# Side-chain requirements of a minibinder for MYPE8070

The target is the nucleoid-associated protein MYPE8070 from Mycoplasmoidaceae.

Target sequence: MNMQKMLQQAKALQSKMEKKIKEFEQEEFEFVYQKSITIQIKGNYEIIKMDINKELIDPEDKTMLEEMISEAINEAISAITEEKEKITKGAMPF

Starting binder sequence: SKTMLEQFKEEVAALAAPAKEVIRDSKESGEPLTPEEKEFISVVRTLTRMYKKQARESAEAEANQ

Structure prediction before any mutation:
Amino acid sequence: MNMQKMLQQAKALQSKMEKKIKEFEQEEFEFVYQKSITIQIKGNYEIIKMDINKELIDPEDKTMLEEMISEAINEAISAITEEKEKITKGAMPF
Amino acid sequence: SKTMLEQFKEEVAALAAPAKEVIRDSKESGEPLTPEEKEFISVVRTLTRMYKKQARESAEAEANQ
């Protein structure tokens, strides 16, 4: 067993994994929920911007808006999680 | 259809096998690990921790839906 070779292979994998993780965490994705809520979110799940169609803002039905926002965020999180698990190049399934 | 996380798991496992062999050989021979062998094992342990962290974060994100 060539230990120098194995050590260099392990260090190369460590560098590759660190780079891939950092690149994915900084990658920005756009998710559109039912054509009414748009979320710009990073691979580390940081929400950069949320755009809510003003037609959803109804003072008499706060609960519906809260539920739609929650569902939009959860679907975006799920989509990013799936993308993180893929081997293939880059496209989010949303 | 291998995910990025599954690919990391496989790559780390491929290095973990020789790391286990190095530890076994040291125990059987009675000779202490060399500095290079110690460093190799340390890096493989770091890789294993990196994989486990990513796997945990992925599972936690899905559980919060």

All structures and outcomes described here are computed, not measured, and come from assessing the binding interface in predicted complexes.

## The two binder helices

Step 1 introduces L5→R, E21→Q and E36→S into the binder, and is predicted to be damaging. In helix 1, L5 only grazes target K84 and E85, whereas the longer arginine lies against target K89 and G90. S36, in helix 2, gains a hydrogen bond to target Q4, and position 21 has no stable contact in either form. The binder shifts, however, and its F8 and V12 separate from target I21 and M17, hydrophobic losses that may outweigh the gains. The starting design remains the current lead.

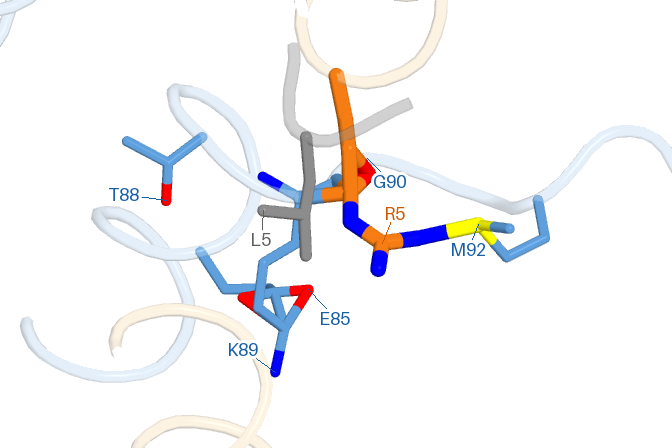
L5→R near target E85, T88, K89, G90 and M92, with the old binder laid onto the new pose, the old side chain gray, the new one orange and target residues blue. In every panel, a dashed line is a polar contact in that particular model; the description keeps to bonds found in a majority of the models.

In step 2, F8→D with M50→W is also predicted to be damaging. Binder F8 rests on target M17, K20 and I21; aspartate instead meets target L13 and forms salt bridges with target K16 and K20. Tryptophan keeps the contacts of binder M50 with target M17 and E18 and adds target Q14 and I21. The binder moves, and its E11 loses a salt bridge to target K16. The new ion pairs may be poor compensation for aromatic packing, although the bulky tryptophan could equally be responsible.

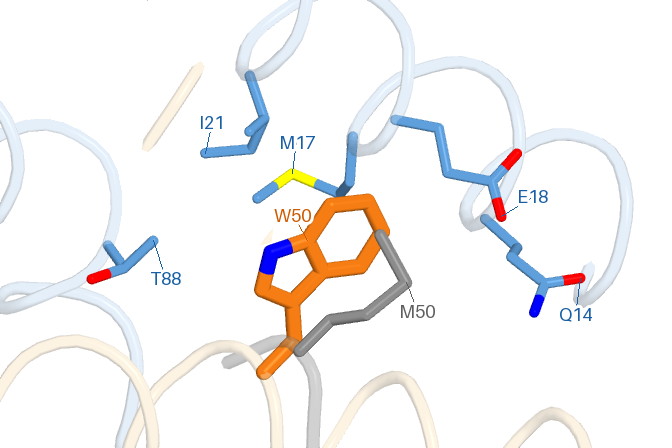
M50→W beside target Q14, M17, E18, I21 and T88, with the old binder laid onto the new pose.

Step 3 combines E21→I, E37→F and T46→Q, with a severely damaging predicted effect. In the current lead, E37 lies against target M3, T46 brushes target Q14, and E21 has no lasting partner. The variant cannot be placed reliably on the target, and these modest original contacts do not explain so large an effect.

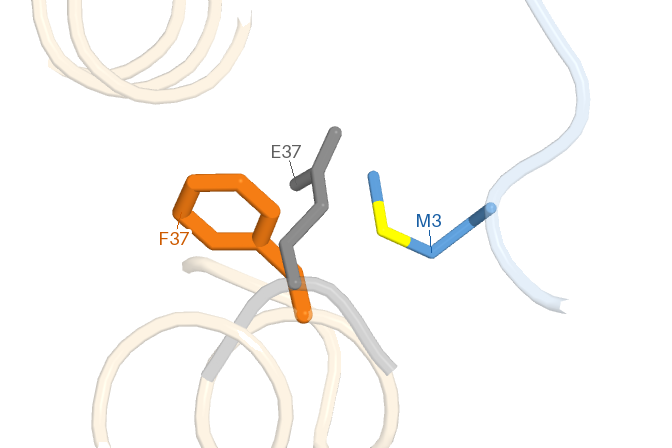
E37→F shown with target M3.

The edits of step 4, L5→Y and Q7→K, are predicted to be damaging. Tyrosine reaches target I87, while lysine gives up the faint contact of Q7 with target K16 and K20, perhaps because like charges repel. The binder again changes position, and its F8 leaves target K20 and I21. As in step 1, a larger residue at position 5 finds a new partner while established packing is lost.

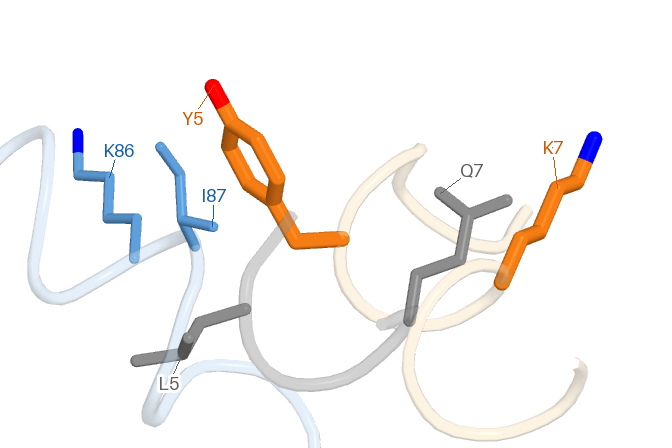
L5→Y and Q7→K near target K86 and I87, with the old binder superimposed on the new pose.

## The ends of helix 2 and the start of helix 1

Step 5 pairs Q54→M with S58→H and is predicted to be advantageous. Binder Q54 touches target I21 and hydrogen-bonds to target K84; methionine instead settles against target M17, a suitably nonpolar partner. Binder S58 scarcely reaches the target, but histidine, with its larger polar ring, hydrogen-bonds to target E85 and lies along target E85, T88 and K89. The complex rearranges so that binder M4 meets target M17 and forms a backbone hydrogen bond with target G90, although binder F8 leaves target K20 and I21. The two contributions cannot be separated here, and both edits pass into the current lead.

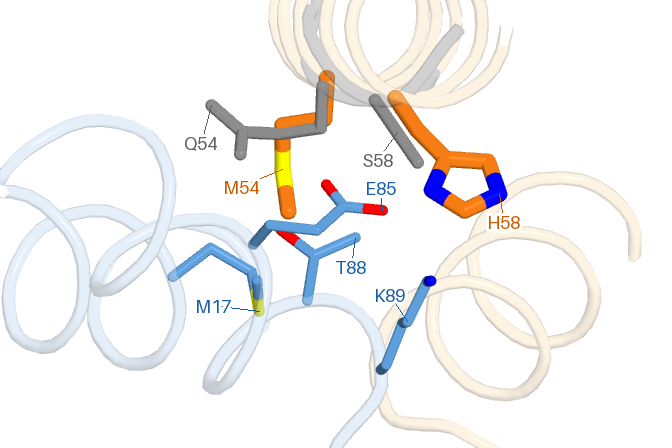
S58→H and Q54→M with target M17, E85, T88 and K89, the old binder being laid onto the new pose.

For step 6, E36→Y with E62→D, the prediction is a damaging change. Binder E36 now contacts target M3 and Q4, and tyrosine retains only the latter. Aspartate at position 62 leaves a negative charge near target E85, so the likely repulsion persists. Binder H58 loses its hydrogen bond to target E85, and both it and binder L5 lose packing against target T88, which may contribute to the cost.

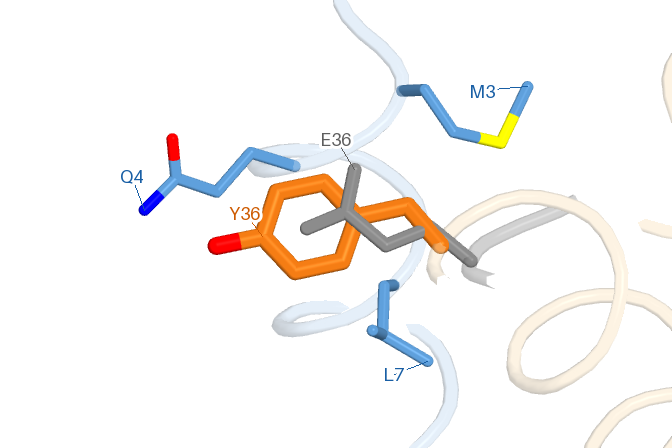
E36→Y beside target M3, Q4 and L7.

Step 7 makes the edits E36→K, F40→S and E57→A, which are predicted to be highly damaging. The ring of binder F40 spans target M3, M6, L7 and A10, a hydrophobic patch that a small polar serine could hardly cover. Alanine cannot keep the salt bridge from binder E57 to target K84, and lysine reverses the charge beside target M3 and Q4. No dependable binding arrangement emerges. Loss of the ring is a plausible cause, though it is not tested alone.

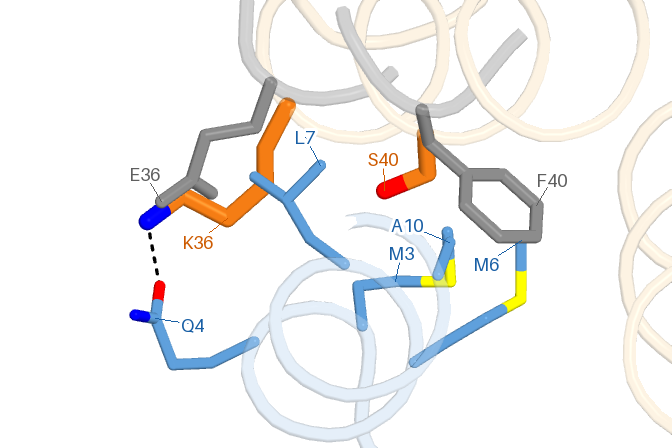
F40→S and E36→K with target M3, Q4, M6, L7 and A10.

L5→H and E37→K, in step 8, are likewise predicted to be severely damaging. In the current lead, L5 both packs against target T88 and shares a backbone hydrogen bond with it, whereas histidine merely skims target E85. The binder shifts, and its M4 loses target M17 and G90. Because lysine at position 37 still touches target M3, the contacts point toward disruption at the start of helix 1, without excluding an effect of the charge reversal.

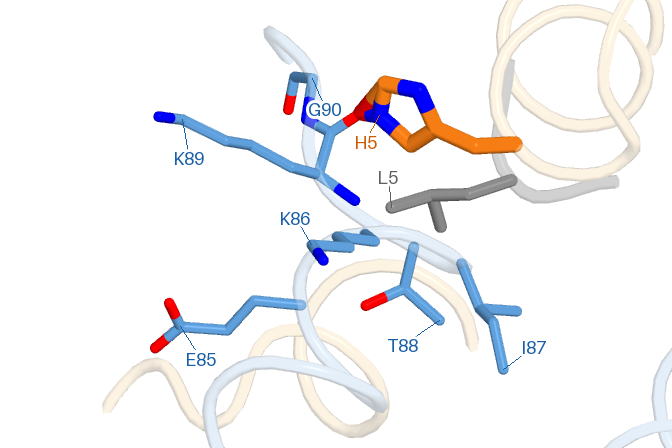
L5→H near target E85, K86, I87, T88, K89 and G90, with the old binder overlaid on the new pose.

## Along the target's N-terminal helix

Step 9 brings together E36→V and M50→N, and the predicted result is strongly damaging. Valine keeps target M3 but not target Q4. Binder M50 lies across target M17 and E18, while the shorter, polar asparagine hardly reaches the former. Binder M4 also parts from target M17, and binder L5 loses its packing on target T88. Together with step 2, this suggests that a flexible nonpolar chain fits position 50 better than a small amide or a broad ring.

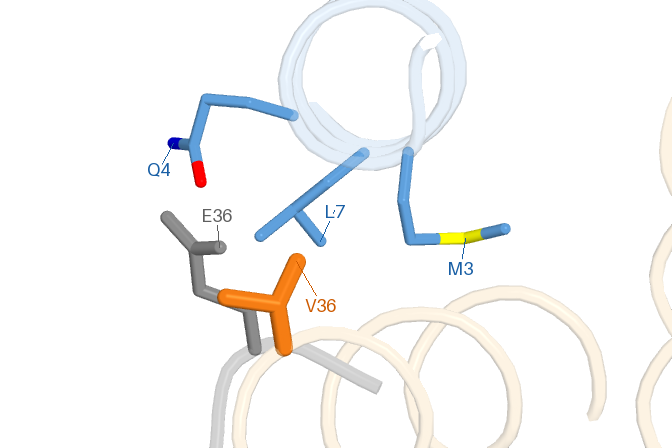
E36→V beside target M3, Q4 and L7.

In step 10, P18→T, F40→L and T46→E are predicted to be damaging. Threonine preserves the contacts of binder P18 with target M1 and M6, and position 46 remains at the fringe of target Q14. The clearest local change is at position 40, where leucine holds target M3 and L7 but misses target M6 and A10. Hydrophobic character alone may therefore be insufficient without the breadth of a ring. Elsewhere, binder E11 loses its salt bridge to target K16.

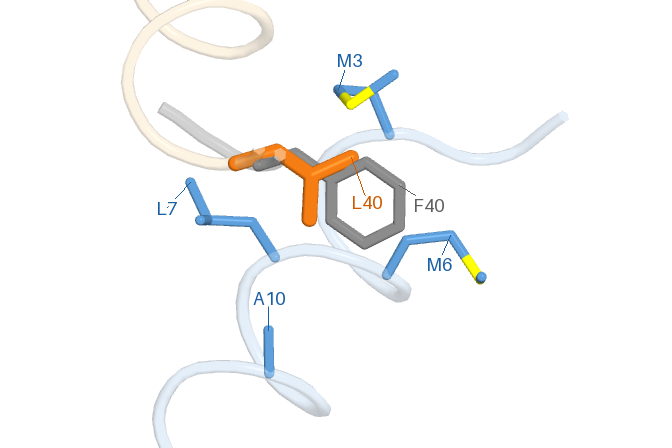
F40→L with target M3, M6, L7 and A10.

Step 11, consisting of K2→L and E36→T, has a damaging predicted effect. Binder K2, in the opening loop, forms a backbone hydrogen bond with target M92, whereas leucine has no persistent contact. The backbone bond between binder M4 and target G90 also disappears, so a side-chain edit may be altering how the main chain lies. Threonine at position 36, like valine, keeps target M3 and loses target Q4.

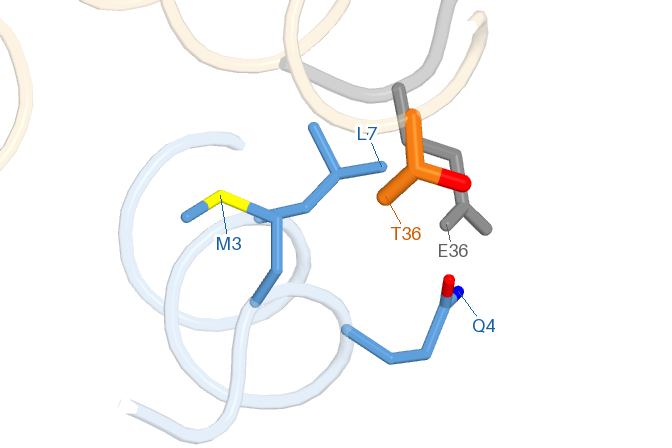
E36→T beside target M3, Q4 and L7.

## The hydrophobic face and the target's C-terminal region

Step 12 introduces M4→F, A13→E and S26→A, a combination predicted to be advantageous. Binder M4 contacts target M17 and I87 and bonds through its backbone to target G90. Phenylalanine lies against target M17, K20 and T88, and its broad ring may better fill the space between these two stretches of the target. Binder M54 gains target I21, while binder E11 loses its salt bridge to target K16. Positions 13 and 26 make no stable target contact before or after, so F4 is the likeliest contributor, although indirect effects remain possible. All three edits enter the current lead.

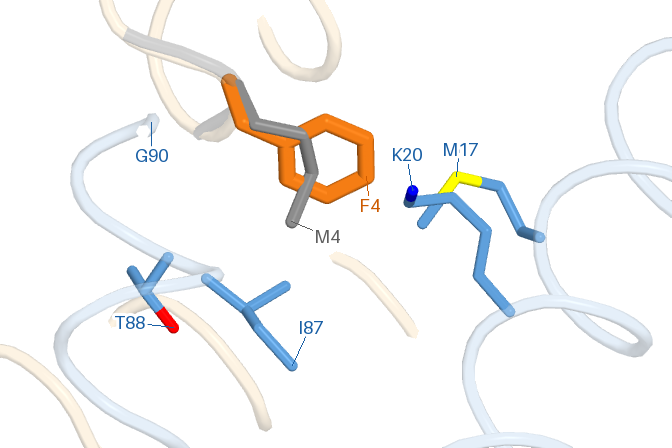
M4→F among target M17, K20, I87, T88 and G90.

With F40→Q and E57→M, step 13 is predicted to be severely damaging. Binder E57 now only grazes target K84, but binder F40 still covers target M3, M6, L7 and A10. The variant has no reliable placement, so its contacts are unknown. The result echoes step 7 and supports the inference that a polar residue is ill suited to this patch.

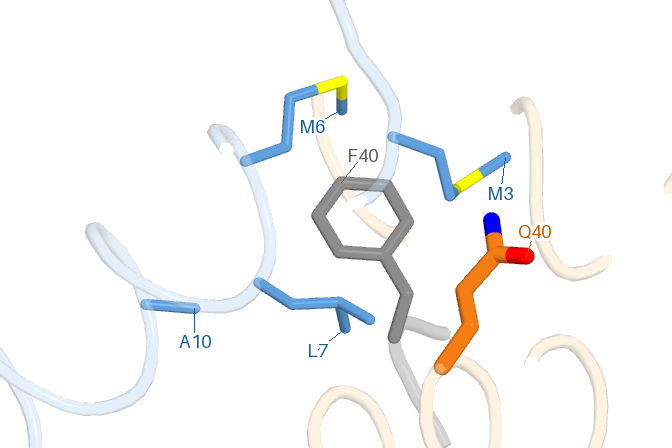
F40→Q with target M3, M6, L7 and A10.

Step 14 applies F4→Y and L5→N, and the prediction is again highly damaging. In the current lead, F4 touches target M17, K20 and T88, and L5 also holds target T88. The edits add a hydroxyl to the ring and replace its aliphatic neighbor with an amide, after which the complex cannot be modelled with confidence. Burying either polar group without a partner could be costly.

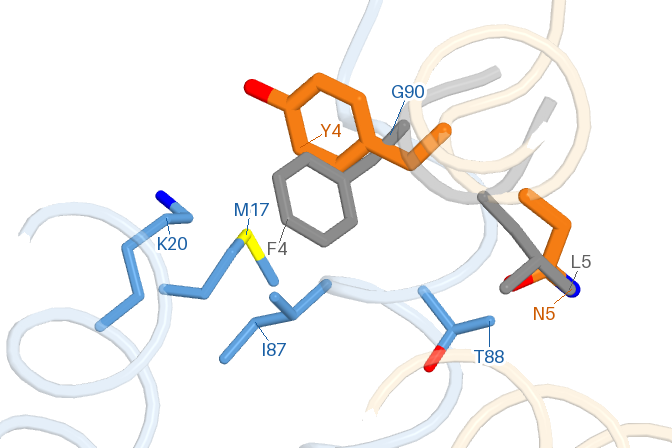
F4→Y and L5→N near target M17, K20, I87, T88 and G90, with the variant laid onto the earlier design's pose.

The pairing of F4→E and E36→I in step 15 is predicted to be damaging. Glutamate contacts target T88 and F94 and makes a backbone hydrogen bond to the former, but it does not reach target M17 or K20 as the ring does. Binder M54 also loses target I21. Isoleucine extends the reach of position 36 from target Q4 to target M3 and L7 as well, yet any benefit apparently fails to offset the losses.

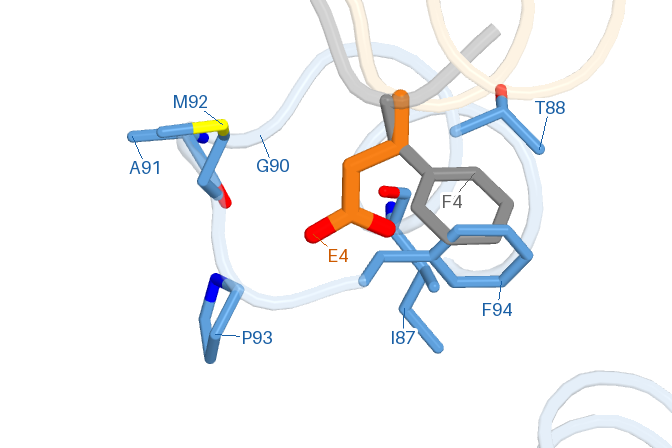
F4→E beside target I87, T88, G90, A91, M92, P93 and F94.

In step 16, E11→I and P18→D are predicted to be advantageous. Binder E11 touches target L13 and no longer has its salt bridge; isoleucine instead meets target M92, a good nonpolar match. Binder F4 gains target I87 and P93 while leaving target K20, and binder H58 hydrogen-bonds to target T88, although binder L15 loses target A10. Aspartate contacts target M6 as proline does, but removing a proline may also relax helix 1. Either edit could supply the benefit, and the current lead takes both.

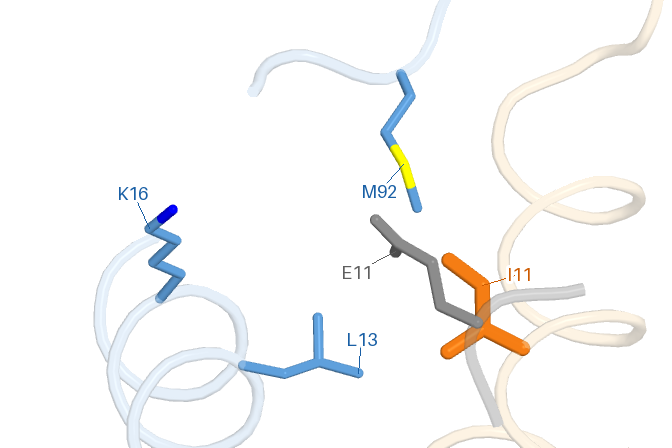
E11→I with target L13, K16 and M92.

Step 17 combines K38→E, S42→A and H58→A, and is predicted to be tolerated, with essentially no net change. Binder positions 38 and 42 have no steady partner in either form. Alanine gives up the hydrogen bond to target T88 and the packing against target T88 and K89, while binder E62 gains a salt bridge to target K89 that may compensate. The histidine thus appears dispensable in this setting. These edits are not carried forward.

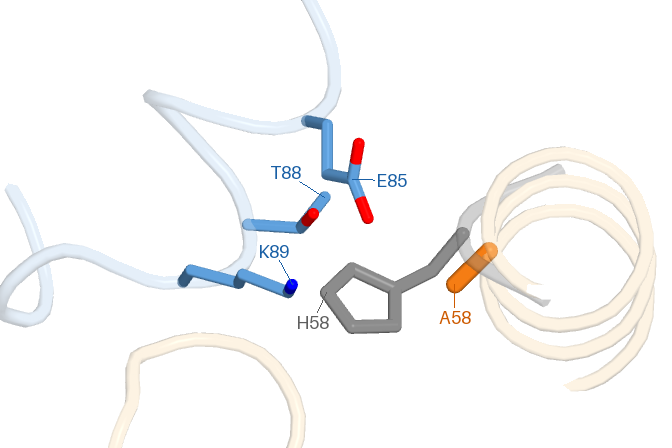
H58→A near target E85, T88 and K89.

## The interface as a whole

The best design is that of step 16, which is predicted to be far better than the starting binder. It carries M4→F, E11→I, A13→E, P18→D, S26→A, Q54→M and S58→H, and its interface is modelled with confidence.

Final binder sequence: SKTFLEQFKEIVEALAADAKEVIRDAKESGEPLTPEEKEFISVVRTLTRMYKKMAREHAEAEANQ

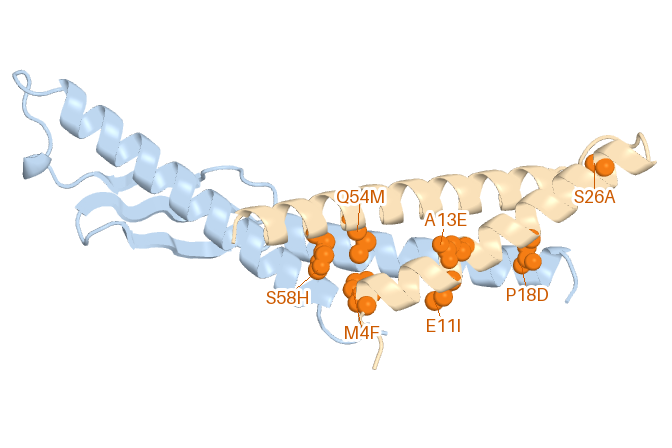
The whole final complex, with the target pale blue, the binder pale orange and side chains that differ from the start as orange spheres.

The predictions favor a binder that covers the hydrophobic face of the target's N-terminal helix while also holding its C-terminal region. Binder position 40 is best served by phenylalanine, spread over target M3, M6, L7 and A10. Binder V43 and L47, which are never edited, continue this nonpolar surface toward target M17, where binder F4, F8, M50 and M54 converge. Phenylalanine at position 4 also reaches target I87, T88, M92 and P93, supported by binder L5 on target T88 and binder I11 on target M92. Backbone hydrogen bonds to target T88 and G90 accompany this packing, and binder E39 and E57 form salt bridges with target K11 and K84.

Because every step combines edits, the cautions are inferences. The predictions disfavor smaller or polar residues at binder position 40, polar or charged replacements at positions 4, 5 and 8, and either tryptophan or asparagine at position 50. No step that replaces binder E36 or E37 is favorable, whereas positions 38, 42 and 58 accept the changes tried together. Above all, the predictions favor adding nonpolar contact around target M17 and M92 while keeping the start of helix 1 in place and the F40 ring on its patch.